# Side-chain swaps in a minibinder against GSK3-beta interaction protein

The site on GSK3-beta interaction protein from Xenopus tropicalis poses a mixed chemical problem. Its helices expose leucines and aromatic rings among acidic and basic side chains, so a binder must cover nonpolar surface while leaving the nearby charges paired or in water.

The target sequence is: MEVDYNPMDLPVNTVYEDESEFRDLEGTDVKDMCLEAEAIVNDVLFAVGNMFVSKTLPCAVDVAYINVEIKEGTRYCLELTDAGLRVAGYAFDHLAEGLCSQYHETVYSLLDSLSPAYREAFGNALLQRLEALKRDGQS

The starting design, an 81-residue helical minibinder, is: SREAAERRDRARIYLSNQQLEHVRAQIGRVRRGEASREEIERARRNLELGEQVARLIRNARERARIQREIARLIREFREAQ

Nothing here is measured in the laboratory: the structures and the effect of each change are all computed predictions. Every swap is made in the binder, and each mutant is compared with the parent, the best design up to that point.

(1) H22Y changes a helix 1 histidine that lies against target F122, G123 and L126. The mutant ranks far higher and becomes the parent. Y22 keeps the same neighbors, while binder Q26 gains a hydrogen bond to target D112 and binder E39 a salt bridge to target R119. The larger ring probably fills the space over the glycine more fully, which may settle the surrounding polar pairs.

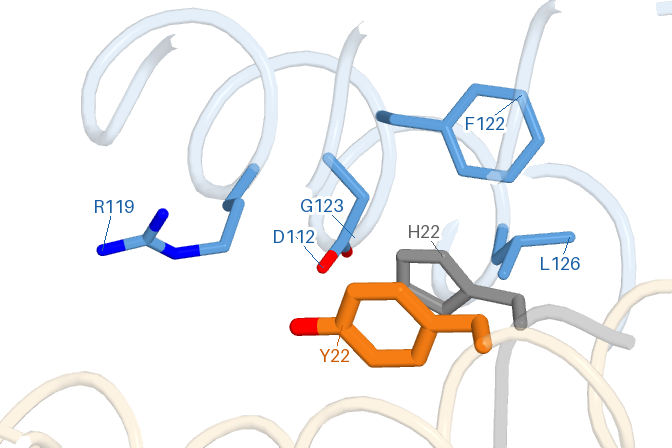
H22Y is shown with target F122, G123 and L126, with the old side chain gray, the new one orange and target residues blue. Only one of the repeated predictions is pictured each time, with dashes for its possible hydrogen bonds; the description keeps to bonds found in a majority of the models.

(2) R8L+A11E alters helix 1, where R8 grazes target D136 and G137, and A11 meets target L133. Predicted affinity is essentially unchanged, and the parent stays. L8 rests on target D136, and E11 reaches target V3 as well as L133. These gains may be offset by losses elsewhere, including the salt bridge from binder R29 to target D112.

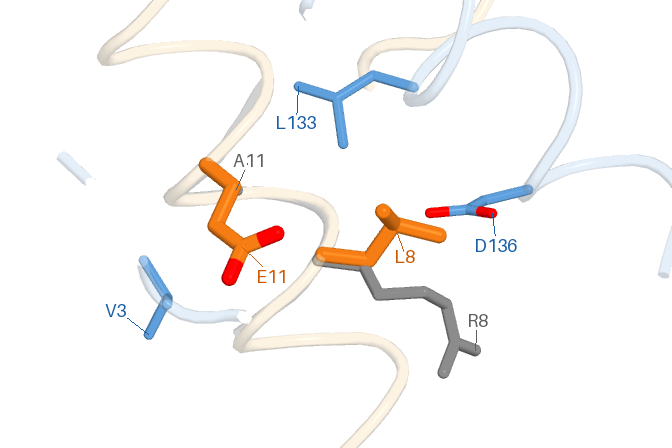
R8L+A11E is shown with target V3, L133 and D136, with the old binder overlaid on the new pose.

(3) R7K replaces a helix 1 arginine that has no persistent target partner. The swap is predicted to destabilize the complex and is dropped. K7 only brushes target D9, and the hydrogen bonds from binder E21 and Q26 to target T106 and D112 disappear. Since the charge is conserved, a shift in the modelled pose is a likelier cause than local chemistry.

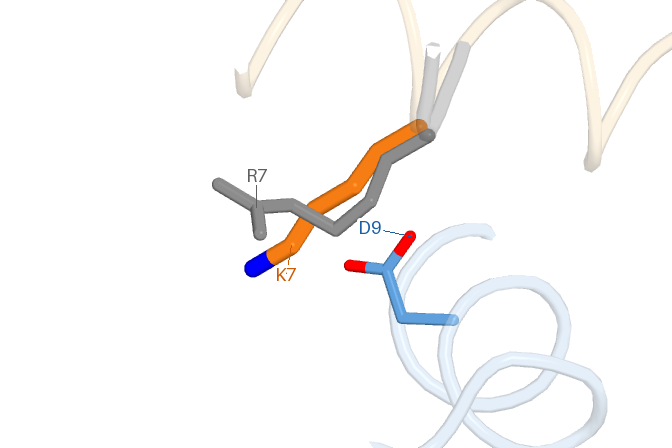
R7K is shown with target D9, with the old binder superimposed on the new pose.

(4) L15M+E21S changes two helix 1 residues: L15 sits among target L126, R129, L130 and L133, and E21 hydrogen-bonds to target T106. The mutant ranks level with the parent and is not kept. M15 trades target L126 and L130 for M8, and the short S21 finds no lasting partner. A new salt bridge from binder R8 to target D4 may compensate.

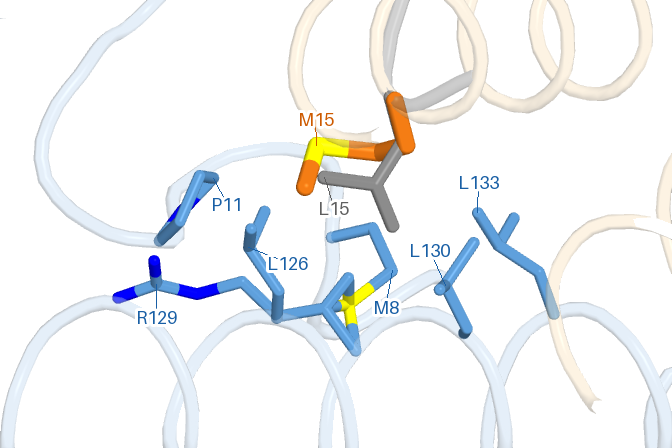
L15M is shown with target M8, L126, R129, L130 and L133, with the old binder overlaid on the new pose.

(5) R29H+V53Q involves both interface helices. R29 in helix 1 pairs with target D112 while lying near the like-charged R119, and V53 in helix 2 touches target L130 and K134. Predicted affinity is lower, so the parent stands. H29 hydrogen-bonds to target D112 and R119 without a salt bridge, and Q53 retains only target L130. The lost charge pair or a polar amide beside a leucine could each be responsible.

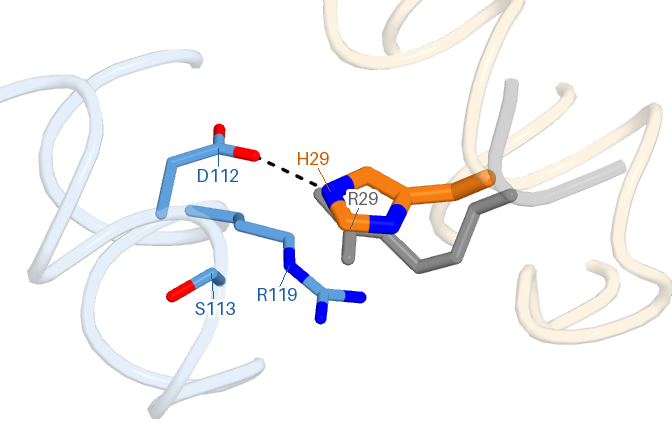
R29H is shown with target D112, S113 and R119.

(6) R8L+R12M removes two helix 1 arginines, R8 at the fringe of target D136 and G137, and R12 against target L133. This mutant ranks far lower and is discarded. The binder cannot be placed reliably, so no contacts explain the result. R8L is tolerated alongside A11E in mutant 2, which suggests that the combination matters here.

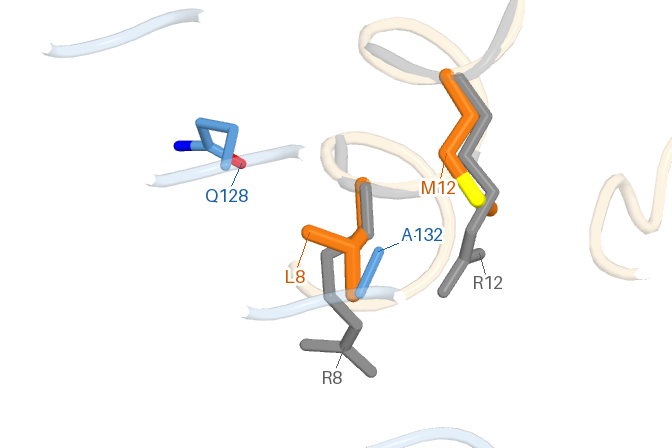
R8L+R12M is shown with target Q128 and A132, with the old binder superimposed on the new pose.

(7) L15V+Q52D shortens the helix 1 leucine facing target L126, R129, L130 and L133, and replaces a helix 2 glutamine hydrogen-bonded to target K134. Predicted affinity is slightly higher, and both swaps pass into the parent. V15 gives up target L126 but holds the rest, while D52 forms a salt bridge with target K134. That charge pair is a plausible source of the gain, although neither swap is tested alone.

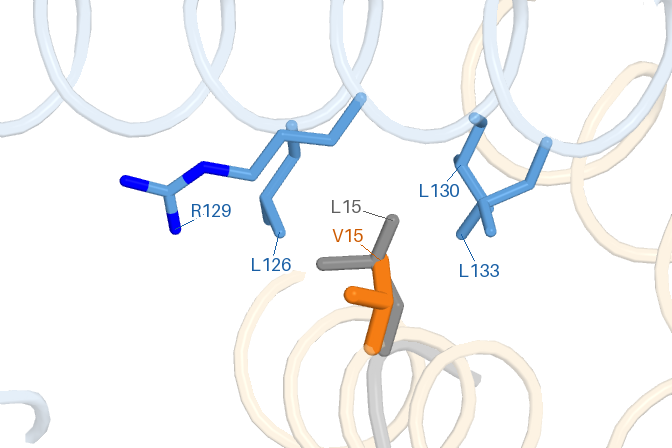
L15V is shown with target L126, R129, L130 and L133.

(8) R29Y+R42E replaces the salt-bridge partner of target D112 and a helix 2 arginine that contacts target E120, G123 and N124. The pair is predicted to destabilize the complex greatly and is rejected. Y29 leans on target D112 and hydrogen-bonds to the S113 backbone, while E42 stays by target G123 and N124 but leaves E120. Making the binder more negative near these acidic residues is probably unfavorable, though the cost cannot be divided between the swaps.

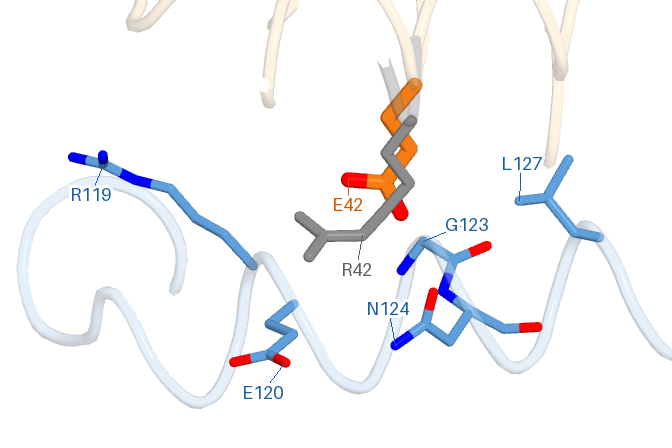
R42E is shown with target E120, G123 and N124.

(9) R12M+N46A changes two residues that hydrogen-bond to the target backbone: R12 in helix 1 at target L133, and N46 in helix 2 at target G123. N46 also touches target L127. The mutant ranks slightly lower, and the parent is retained. M12 still meets target L133, but A46 only skims target L127 and L130. Both backbone bonds are lost, as is the salt bridge from binder R29 to target D112, and together these losses may explain the small decline.

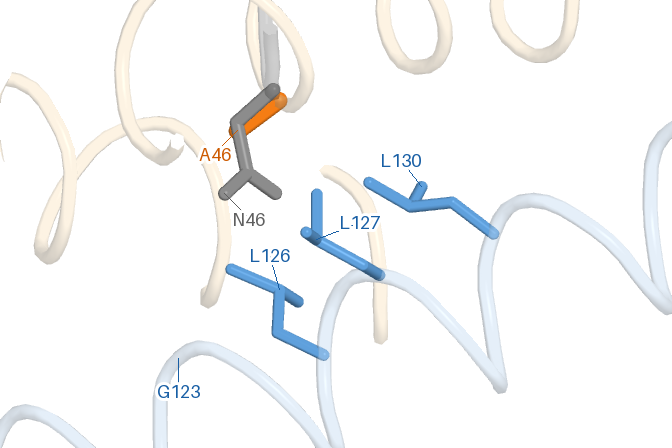
N46A is shown with target G123, L126, L127 and L130.

(10) L56M exchanges a helix 2 leucine that rests on target K134. Predicted affinity hardly moves, and the swap is left behind. M56 also reaches target G137, while binder Q19 loses touch with target L130. This edge position seems to accept either nonpolar side chain.

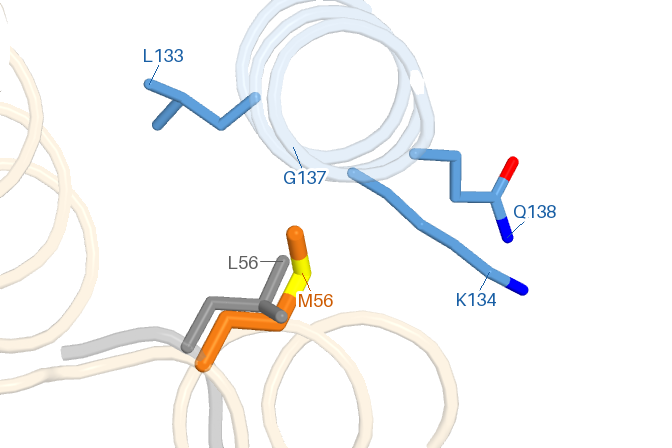
L56M is shown with target L133, K134, G137 and Q138.

(11) R12Q replaces the arginine that lies along target L133 and bonds to its backbone. The ranking is about the same, so the parent stays. Q12 keeps the packing without the hydrogen bond, suggesting that neither this bond nor the positive charge contributes much.

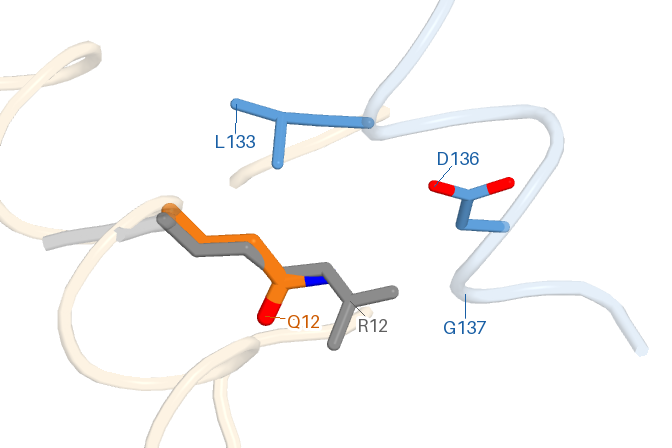
R12Q is shown with target L133, D136 and G137.

(12) R10F puts an aromatic ring at a helix 1 position with no regular target contact. The swap is predicted to be neutral and is not adopted. F10 meets target P7, and binder R7 also engages the target's N-terminal segment. Contact with this stretch, outside the main site, appears to add little.

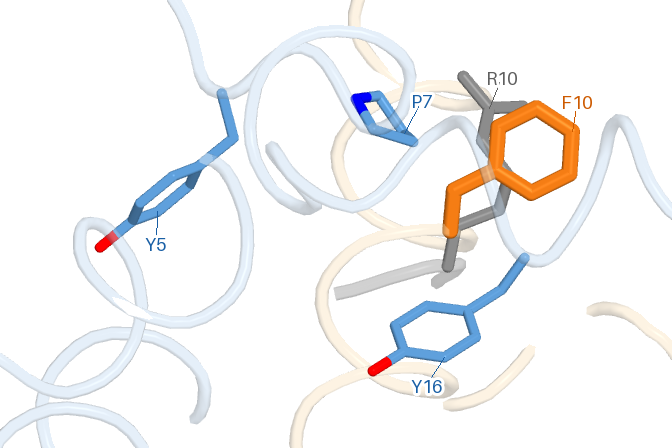
R10F is shown with target Y5, P7 and Y16.

(13) A25I enlarges a helix 1 alanine that just reaches target D112. The swap is predicted to stabilize the complex and is carried forward. I25 fits against target Y108, S109 and D112, and binder Y14 gains a hydrogen bond to target D43. The branched side chain likely fills space that alanine leaves open.

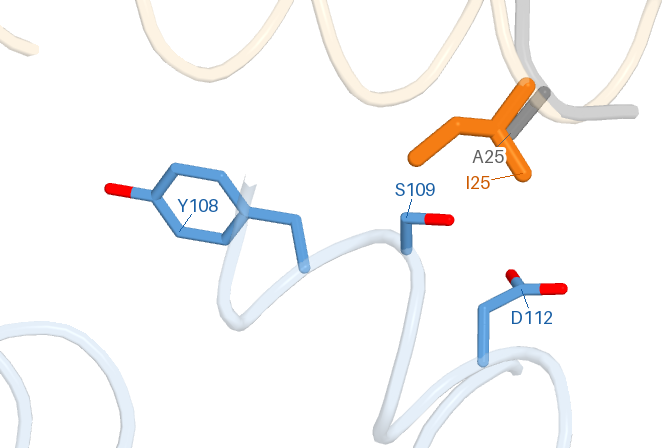
A25I is shown with target Y108, S109 and D112.

(14) R12M+N46A is now made in the parent carrying I25, where R12 touches target L133 without a backbone bond and N46 still engages target G123 and L127. The mutant ranks slightly higher and becomes the parent. M12 stays on target L133, A46 makes only glancing contacts, and binder Q19 and R42 gain packing on target L126 and L127, respectively. Alanine may let its neighbors settle closer, but the reversal from mutant 9 points to a small effect that depends on context.

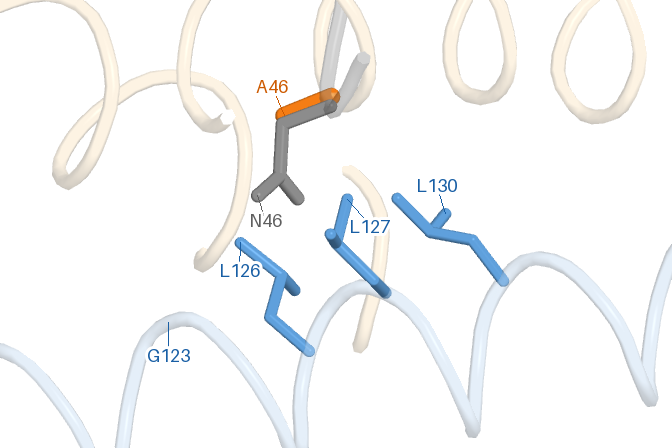
N46A in the I25 background is shown with target G123, L126, L127 and L130.

(15) R7L+A11W changes helix 1 residues with little contact: R7 has no steady partner, and A11 grazes target L133. Predicted affinity is about equal, and the parent is kept. L7 touches target V15, while W11 hydrogen-bonds to target Y5 and spreads over P7, L10, T14 and V15. These N-terminal contacts may be worth little, or may be offset by the lost hydrogen bond from binder Q18 to target R129.

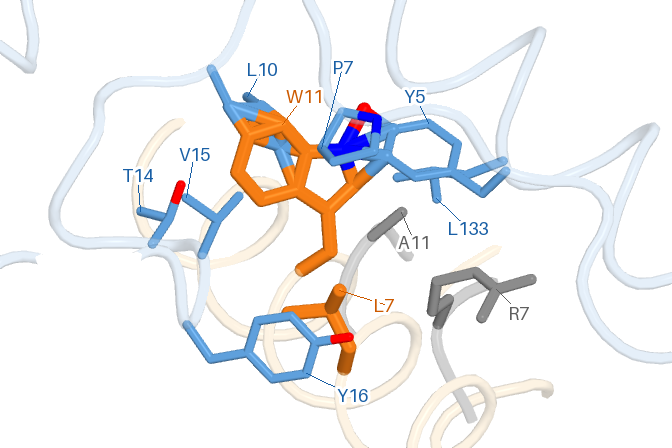
R7L+A11W is shown with target Y5, P7, L10, T14, V15 and L133.

The best design overall is mutant 14, which carries R12M+L15V+H22Y+A25I+N46A+Q52D. It ranks far higher than the start, and its interface is predicted with confidence.

Its sequence is: SREAAERRDRAMIYVSNQQLEYVRIQIGRVRRGEASREEIERARRALELGEDVARLIRNARERARIQREIARLIREFREAQ

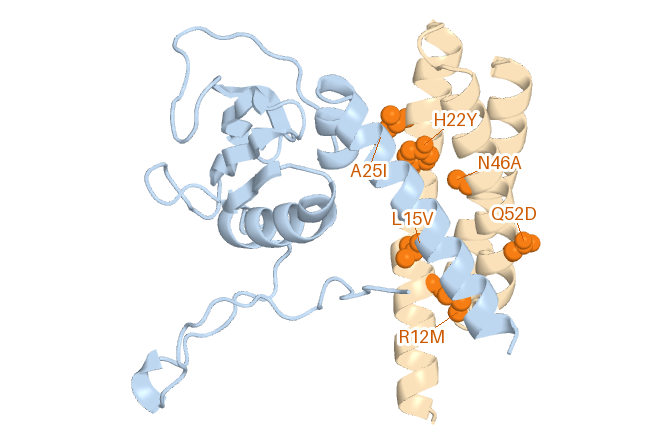
The whole final complex is shown with the target pale blue, the binder pale orange and the side chains that differ from the start as orange spheres.

The predictions favor a binder that fills the nonpolar space along the target's helices. The clearest preferences are tyrosine at binder position 22, over target F122, G123 and L126, and isoleucine at 25, beside target Y108. Aliphatic residues at binder positions 15, 49 and 53 cover target L127, L130 and L133. Around them, the favored design places complementary charges: binder R29 by target D112, binder E39 by target R119, binder R42 by target E120, and binder D52 by target K134.

The predictions argue against removing both arginines at 29 and 42, removing R29 while making position 53 polar, or making both 8 and 12 nonpolar, although each warning rests on paired swaps. Even the conservative R7K is disfavored. Extra contact with the target's N-terminal segment brings no predicted gain, so added bulk is best placed within the main helical site.